Minibinder variants against an HK97 gp10 family phage protein

Target, an HK97 gp10 family phage protein from Eubacteriales (possibly a single domain): MSDDLADFLRGKKQLLQKGLEEKRNDIKELCPSGIKSFFQCLEDWLSDLIEEQMISTSYEVVTVNKQKSGAYKTKRFKLKTGEDEIEFIPNGRTIVGATGKIEMKTKKGNIFFIRDRDGIWKQVISRTPFNVETLTKPYFRGLLKSVLS

Starting minibinder, 93 residues: SIKEKIIELLISILLFEVDDEKLIKEALRLVRKEYGDDDEKKLENLLKAYLNGKDVNDFISLSVKDDGEPIIEIGTDKDGNNYDMKFSASPNN

A model of the two together, with the target as the first chain:
């Protein structure tokens, strides 16, 4: 919700008229909880581009070695477009409530997503100070455009 | 603020799995200063167990408020050990 009162009131009338549809659309725009749902959510958000063969996706079960804990298996998700490749790797131990951490490896650097207690995925913008942005369909598509540019 | 520094250090240790003794000692020092000796001892015992592989999924949670402020809550493990700590940077909490 914007802290601009005029924008809020202008939209409130329209939102009430579209309440159920926009509530459903807001839910679709948020990434659902869980790592399995996270990758399905990305495929849904990119489905038009995947159907048009502008992006391809793939999964790979990989073993991640941790010095103290030994090895564990996780899923690697890849996006390919032209000569660009982006990898998503779940890494890290889950804190209560299935809080997860996913590393997005891009040519411009690594980006981290976390799942909060309410099941909402967010990009970690900075660790110091700690700042996050909620992951939505338009946000993610903008992020993807940025890392591919 | 000291509360902000504590939660940033705990996020590094617990979420990003940074096993750095300097960071752990600094987190404990700040917790003692801000929350007192009892919380420092609880946190030290917890972090030792965590770094030795203890499963914490059942009793530690991270919440992120709408404004982006993190909250770390630490409850009671399944063995009955009560840590009962809450860390937040928000001045209104």

The target site combines strand residues, including Phe112, Ile114 and Val124, with loops around Arg93 and Phe130. It also carries several positive side chains, among them Lys66, Lys68, Arg117 and Arg127. The binder meets this surface mainly through helix 1, strand 1 and its loops.

All structures and binding effects described here are computational predictions, not measurements. Each variant mutates the current lead, the best binder up to that point, and is compared with it.

1. N57T changes a binder loop asparagine that rests against target Thr94. The predicted result is an improvement, and the variant becomes the current lead. Thr57 hydrogen bonds to the backbone of target Thr94, and its own backbone pairs with that of target Val96. These bonds may help to align the two loops in this design, although that need not make threonine essential.

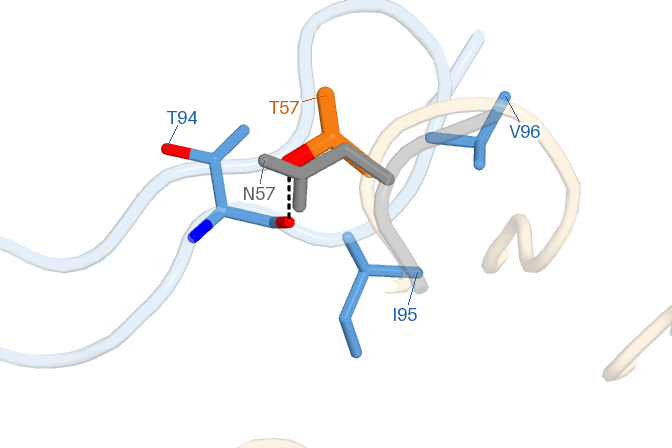
Binder mutation N57T, with the old side chain in gray, the new one in orange, and target Thr94, Ile95 and Val96 in blue. Each close-up shows one of several predicted models, with close polar atoms joined by dashes; the text follows the consensus of the predictions, so the two can differ.

2. E8D shortens a helix 1 glutamate that lies against target Thr128. Compared with the current lead, it produces looser predicted binding and is set aside. Asp8 still touches Thr128, adds contact with target Pro129 and hydrogen bonds to the backbone of target Phe130. These apparently favorable contacts do not explain the loss.

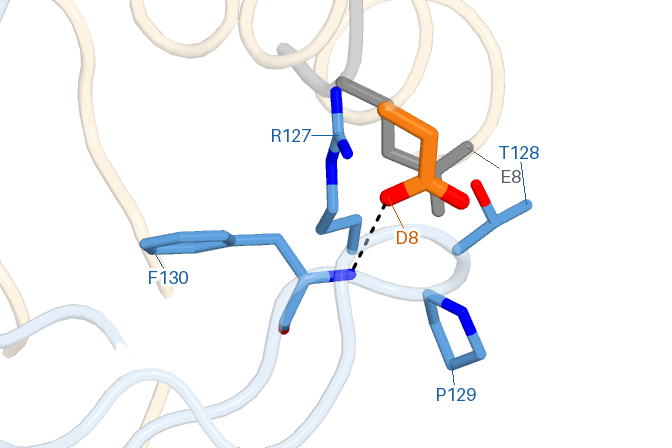
Binder mutation E8D beside target Arg127, Thr128, Pro129 and Phe130.

3. L15W/S61V replaces a helix 1 leucine in contact with target Ile114 and a strand 1 serine in contact with target Val96. The variant should bind far less tightly than the current lead, and it is dropped. No reliable binding pose emerges. A bulky indole may not fit the space that leucine occupies, but its effect cannot be separated from that of S61V.

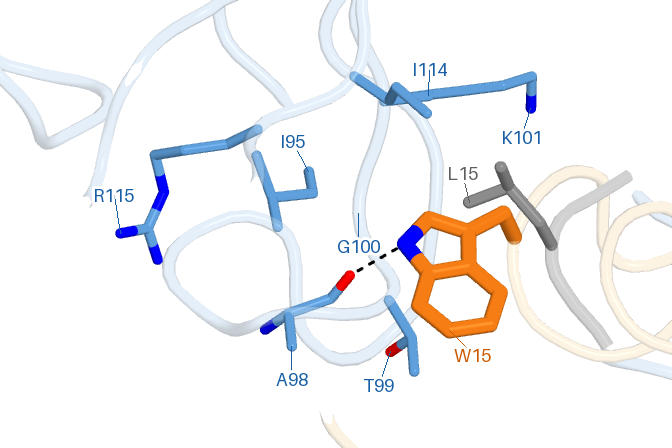
Binder mutation L15W among target residues including Ile95, Lys101 and Ile114.

4. S12E puts an acid in place of a helix 1 serine that has no stable contact with the target. Computed affinity increases relative to the current lead, and the mutation is carried forward. Glu12 forms a salt bridge with target Arg127. The longer, negative side chain probably helps by reaching a positive partner that serine leaves unused.

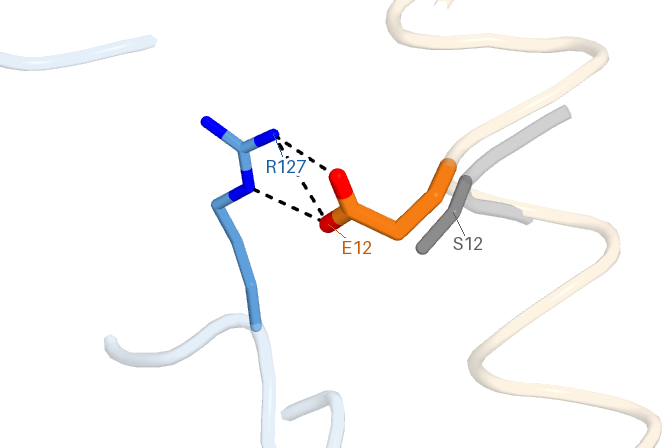
Binder mutation S12E with target Arg127.

5. E4R/E8D/P70I alters binder Glu4, which has no consistent target partner, Glu8, which touches target Thr128, and Pro70 of strand 2, which touches target Phe130. With these mutations, binding would probably be improved, so all three enter the current lead. From helix 1, Arg4 and Asp8 both hydrogen bond to the backbone of target Phe130, and Asp8 meets target Pro129. Ile70 only grazes Phe130, and binder Thr57 loses its hydrogen bond to target Thr94. Since E8D alone was unfavorable in an earlier lead, the gain presumably depends on the other mutations or on the combination.

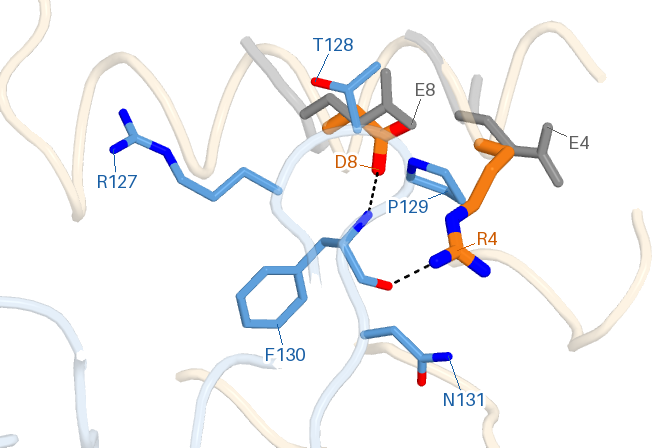
Binder mutations E8D and E4R along target residues Arg127 to Asn131.

6. D19E lengthens a binder loop aspartate that forms a salt bridge with target Lys68. The prediction is a neutral change, and Asp19 stays. Glu19 preserves the bridge and also lies against the lysine. Two flexible side chains can probably absorb the extra methylene, which suggests that charge matters more here than exact length.

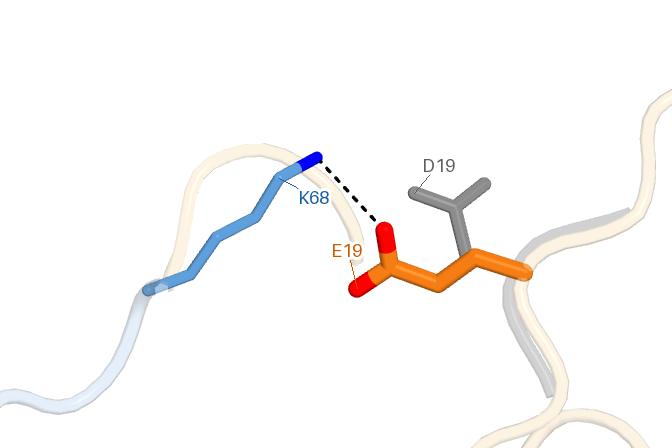
Binder mutation D19E with target Lys68.

7. L15E/V64N replaces two nonpolar binder residues. Leu15 contacts target Lys101, Ile114 and Phe130, while Val64 touches target Val132 and makes a backbone hydrogen bond to target Lys122. Against the current lead, the pair produces much looser predicted binding and is rejected. The binder cannot be placed on the target with confidence. Burying a carboxylate among largely nonpolar neighbors is a plausible cost, though the loss of valine may also contribute.

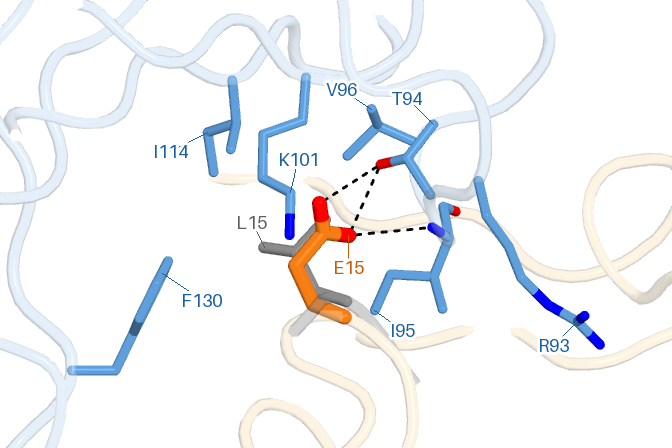
Binder mutation L15E with target residues including Lys101, Ile114 and Phe130.

8. L51K/T57P changes a helix 3 leucine that just reaches target Lys68 and the loop threonine that rests on target Thr94. The variant is expected to bind about as well as the current lead, which is retained. Lys51 and Pro57 make only glancing contact with those same partners, and binder Leu15 loses contact with target Phe130. Proline has no hydroxyl, so the threonine hydroxyl appears dispensable at this stage.

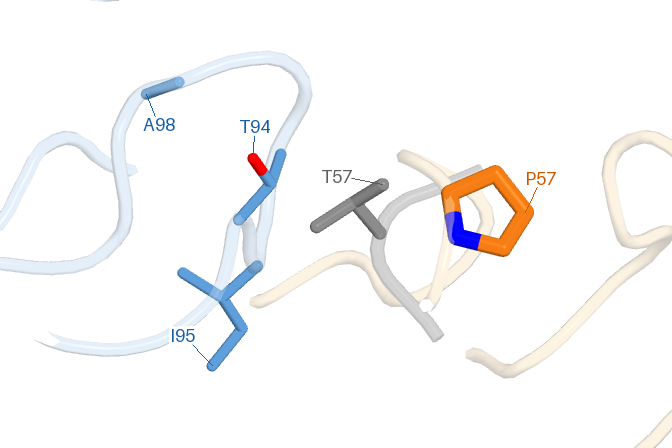
Binder mutation T57P near target Thr94, Ile95 and Ala98.

9. L14W/D19N/L62Y alters binder Leu14, which brushes target Ile95, Asp19, which pairs with target Lys68, and Leu62, which touches target Phe130 and shares a backbone hydrogen bond with target Arg117. Modelled affinity decreases relative to the current lead, and none of the mutations is kept. Trp14 meets target Val96, and Tyr62 keeps the Arg117 bond while adding packing and a backbone bond to target Gly97. Binder Leu15 gains a backbone bond to target Lys101. However, Asn19 has no stable partner, binder Phe16 leaves target Phe112, and binder Glu17 and Tyr50 lose their hydrogen bonds to target Arg93. The missing salt bridge, a shift caused by the larger rings, or both may outweigh the gains.

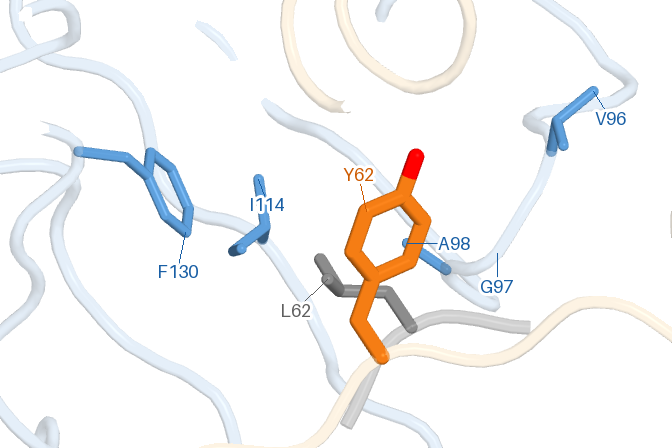
Binder mutation L62Y with target Val96, Gly97, Ala98, Ile114 and Phe130.

10. T57L substitutes a larger, nonpolar side chain for the threonine lying against target Thr94. If it were made, binding would probably be about the same, so Thr57 remains. Leu57 lightly touches target Asn91, Val96, Ala98 and Thr99. Binder Leu62 gains a backbone hydrogen bond to target Thr99, whereas binder Tyr50 loses its bond to target Arg93 and binder Leu15 separates from target Phe130. The gains and losses may roughly cancel.

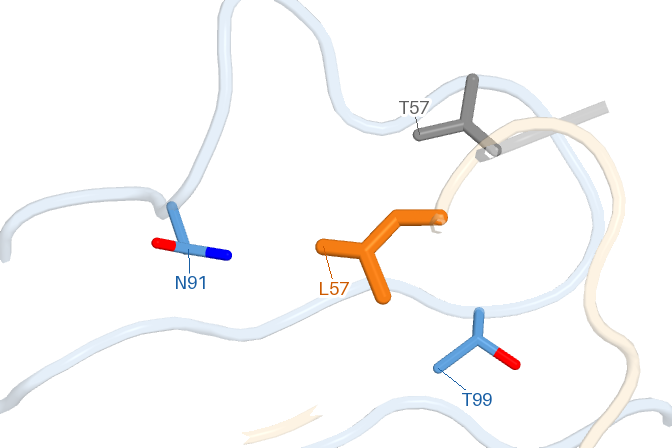
Binder mutation T57L near target Asn91 and Thr99, with the previous binder superimposed on the new pose.

11. L14A/E17D/G53I changes binder Leu14, in slight contact with target Ile95, and two binder loop residues. Glu17 hydrogen bonds to the backbone of target Arg93, and Gly53 skims target Lys68 and Arg93. The predicted result is a large setback, and the current lead stands. The pose is too uncertain for contacts to be assigned. Shorter side chains at positions 14 and 17 may miss their partners, or isoleucine may strain a loop that needs the flexibility of glycine.

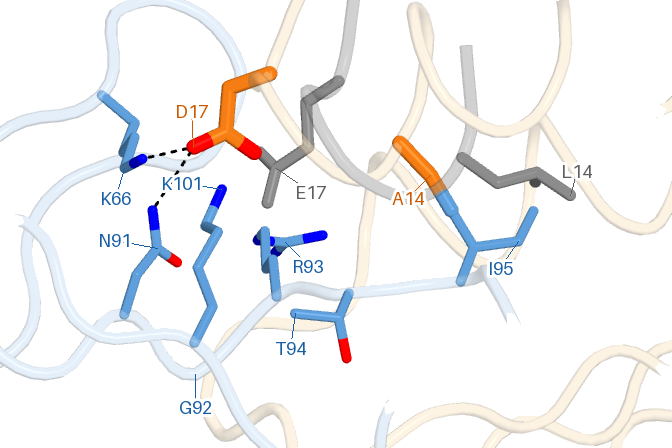
Binder mutations E17D and L14A with target residues including Lys66, Arg93 and Ile95.

12. E12V/E17Q/D19R removes three binder acids. Glu12 and Asp19 form salt bridges with target Arg127 and Lys68, respectively, and Glu17 bonds to the backbone of target Arg93. Compared with the current lead, the set produces far looser computed binding and is discarded. Val12 scarcely reaches target Arg127 and Thr128, Gln17 bonds to the backbone of target Thr94, and Arg19 finds no lasting partner. Binder Tyr50 also loses its hold on target Arg93. Poorer charge complementarity with this basic site is the likely cause, although no single mutation is isolated.

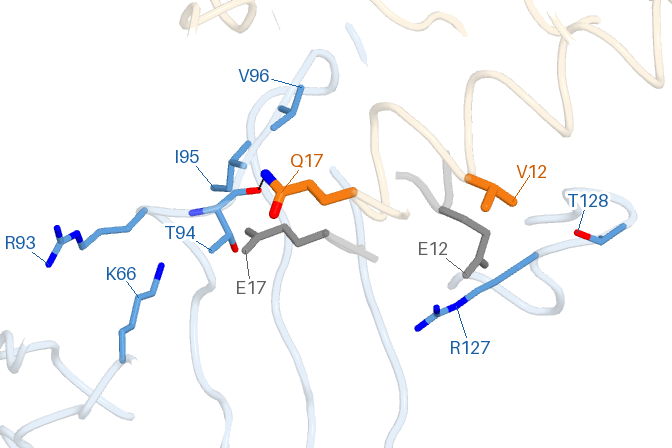
Binder mutations E17Q and E12V with target residues including Arg93, Thr94 and Arg127.

13. E73N neutralizes a strand 2 glutamate that forms a salt bridge with target Arg117. The variant is predicted to bind about as well as the current lead, and Glu73 is kept. Asn73 makes no persistent target contact. The bridge apparently adds little, perhaps because its attraction only offsets the cost of displacing water from the two charges.

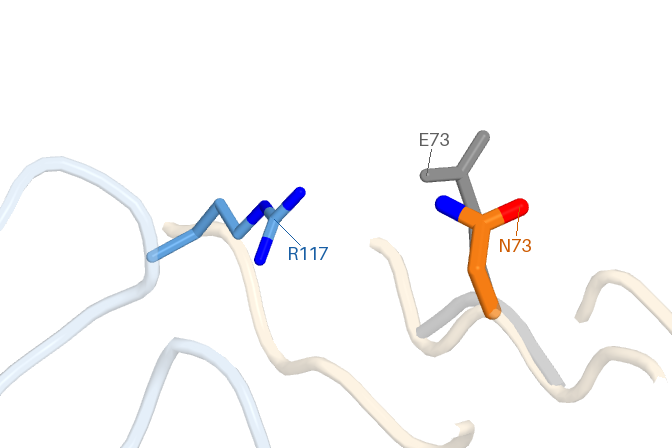
Binder mutation E73N with target Arg117.

14. T57S/I60S trims the loop threonine that contacts target Thr94 and a strand 1 isoleucine that grazes target Val96. Predicted affinity increases relative to the current lead, and both mutations are adopted. Ser57 sits against target Gly97 and Ser60 against target Ile95. Binder Leu14 now packs against Ile95 too, and binder Leu15 gains contact with target Val96 and a backbone bond to target Lys101. Binder Phe16 loses contact with Lys101, and binder Glu17 loses its bond to target Arg93. The smaller side chains may together let the target loop settle against helix 1.

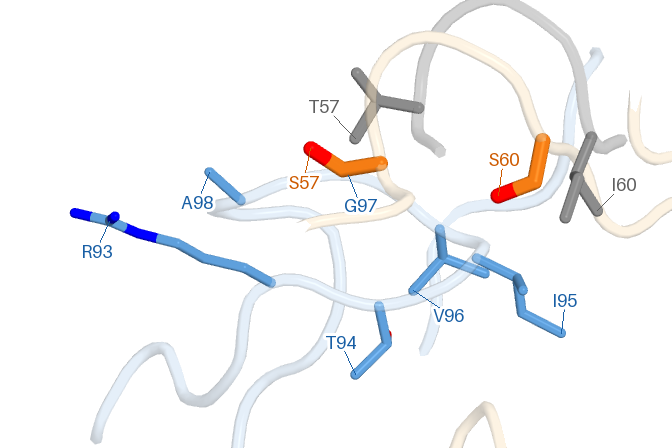
Binder mutations T57S and I60S along target residues Arg93 to Ala98.

15. F16L/S63N/I70R replaces binder Phe16, which lies against target Phe112, Val124 and Arg127, Ser63, which touches target Arg117, and Ile70, which just reaches target Phe130. If these mutations were made, binding would probably be severely compromised, so the current lead is unchanged. No dependable model of the complex results. Leucine may cover too little of the surface beneath the phenyl ring, and arginine may suit this basic site poorly, but the individual effects are unresolved.

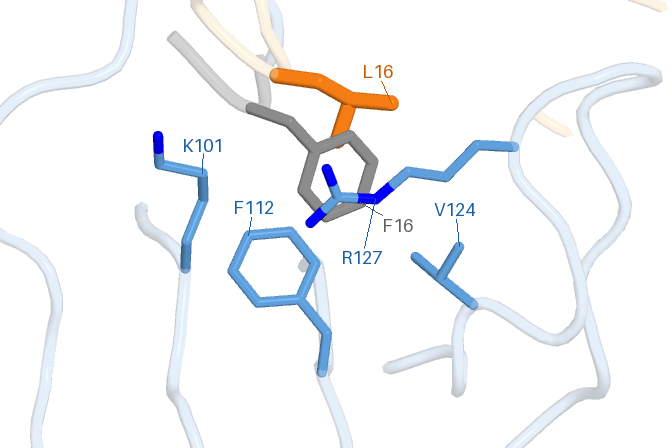
Binder mutation F16L with target Lys101, Phe112, Val124 and Arg127.

16. D8G/I70L changes binder Asp8, which contacts target Pro129 and bonds to the backbone of target Phe130, and Ile70, which lightly touches Phe130. The computed outcome is a setback, and neither mutation is kept. Leu70 packs more fully against Phe130, but Gly8 makes no stable contact. Losing the aspartate contacts and placing glycine in a helix could both be costly, though an effect of Leu70 is not excluded.

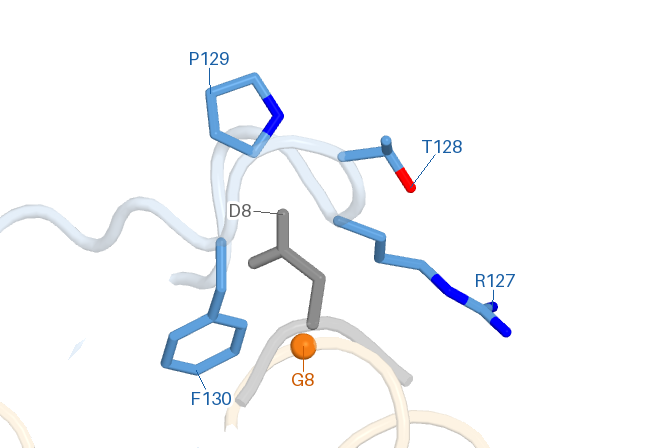
Binder mutation D8G beside target Arg127, Thr128, Pro129 and Phe130.

The best design overall is variant 14, which differs from the start by E4R/E8D/S12E/N57S/I60S/P70I. It is predicted to bind far better than the starting binder, and its interface is modelled with confidence.

Final binder sequence: SIKRKIIDLLIEILLFEVDDEKLIKEALRLVRKEYGDDDEKKLENLLKAYLNGKDVSDFSSLSVKDDGEIIIEIGTDKDGNNYDMKFSASPNN

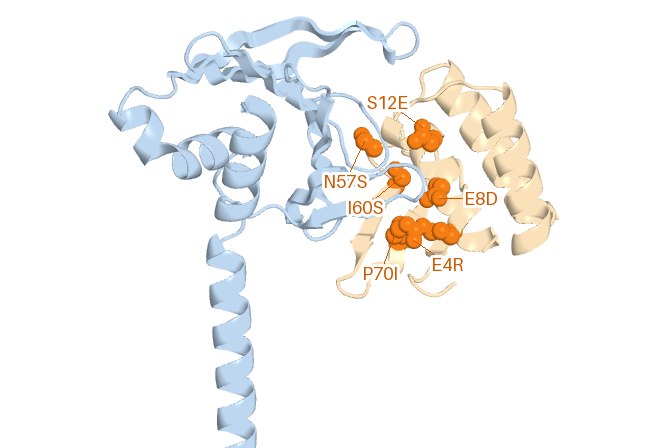
The final complex, with the target in pale blue, the binder in pale orange and the side chains that differ from the start as orange spheres.

The predictions favor a binder with a nonpolar center on helix 1. Ile11 rests on target Phe130, Leu14 on target Ile95, Leu15 among target Ile95, Val96, Ile114 and Phe130, and Phe16 against target Phe112 and Val124. On binder strand 1, Leu62 and Val64 extend this packing and make backbone bonds to target Arg117 and Lys122.

Around that center, the predictions favor acids at binder positions 12, 17 and 19, facing target Arg127, Lys66 and Lys68, with the clearest evidence for Glu12. Binder Arg4 and Asp8, which hold the backbone of target Phe130, are supported as a set with Ile70, and the small serines at 57 and 60 as a pair. Position 57 otherwise tolerates varied side chains, and the charge at 73 appears optional.

The changes to avoid are a bulky or charged residue at binder position 15, loss of the ring at 16, glycine at 8, marked size changes at 14 and wholesale removal of the acids. Each appears only alongside other mutations, so its individual cost to predicted binding remains an inference.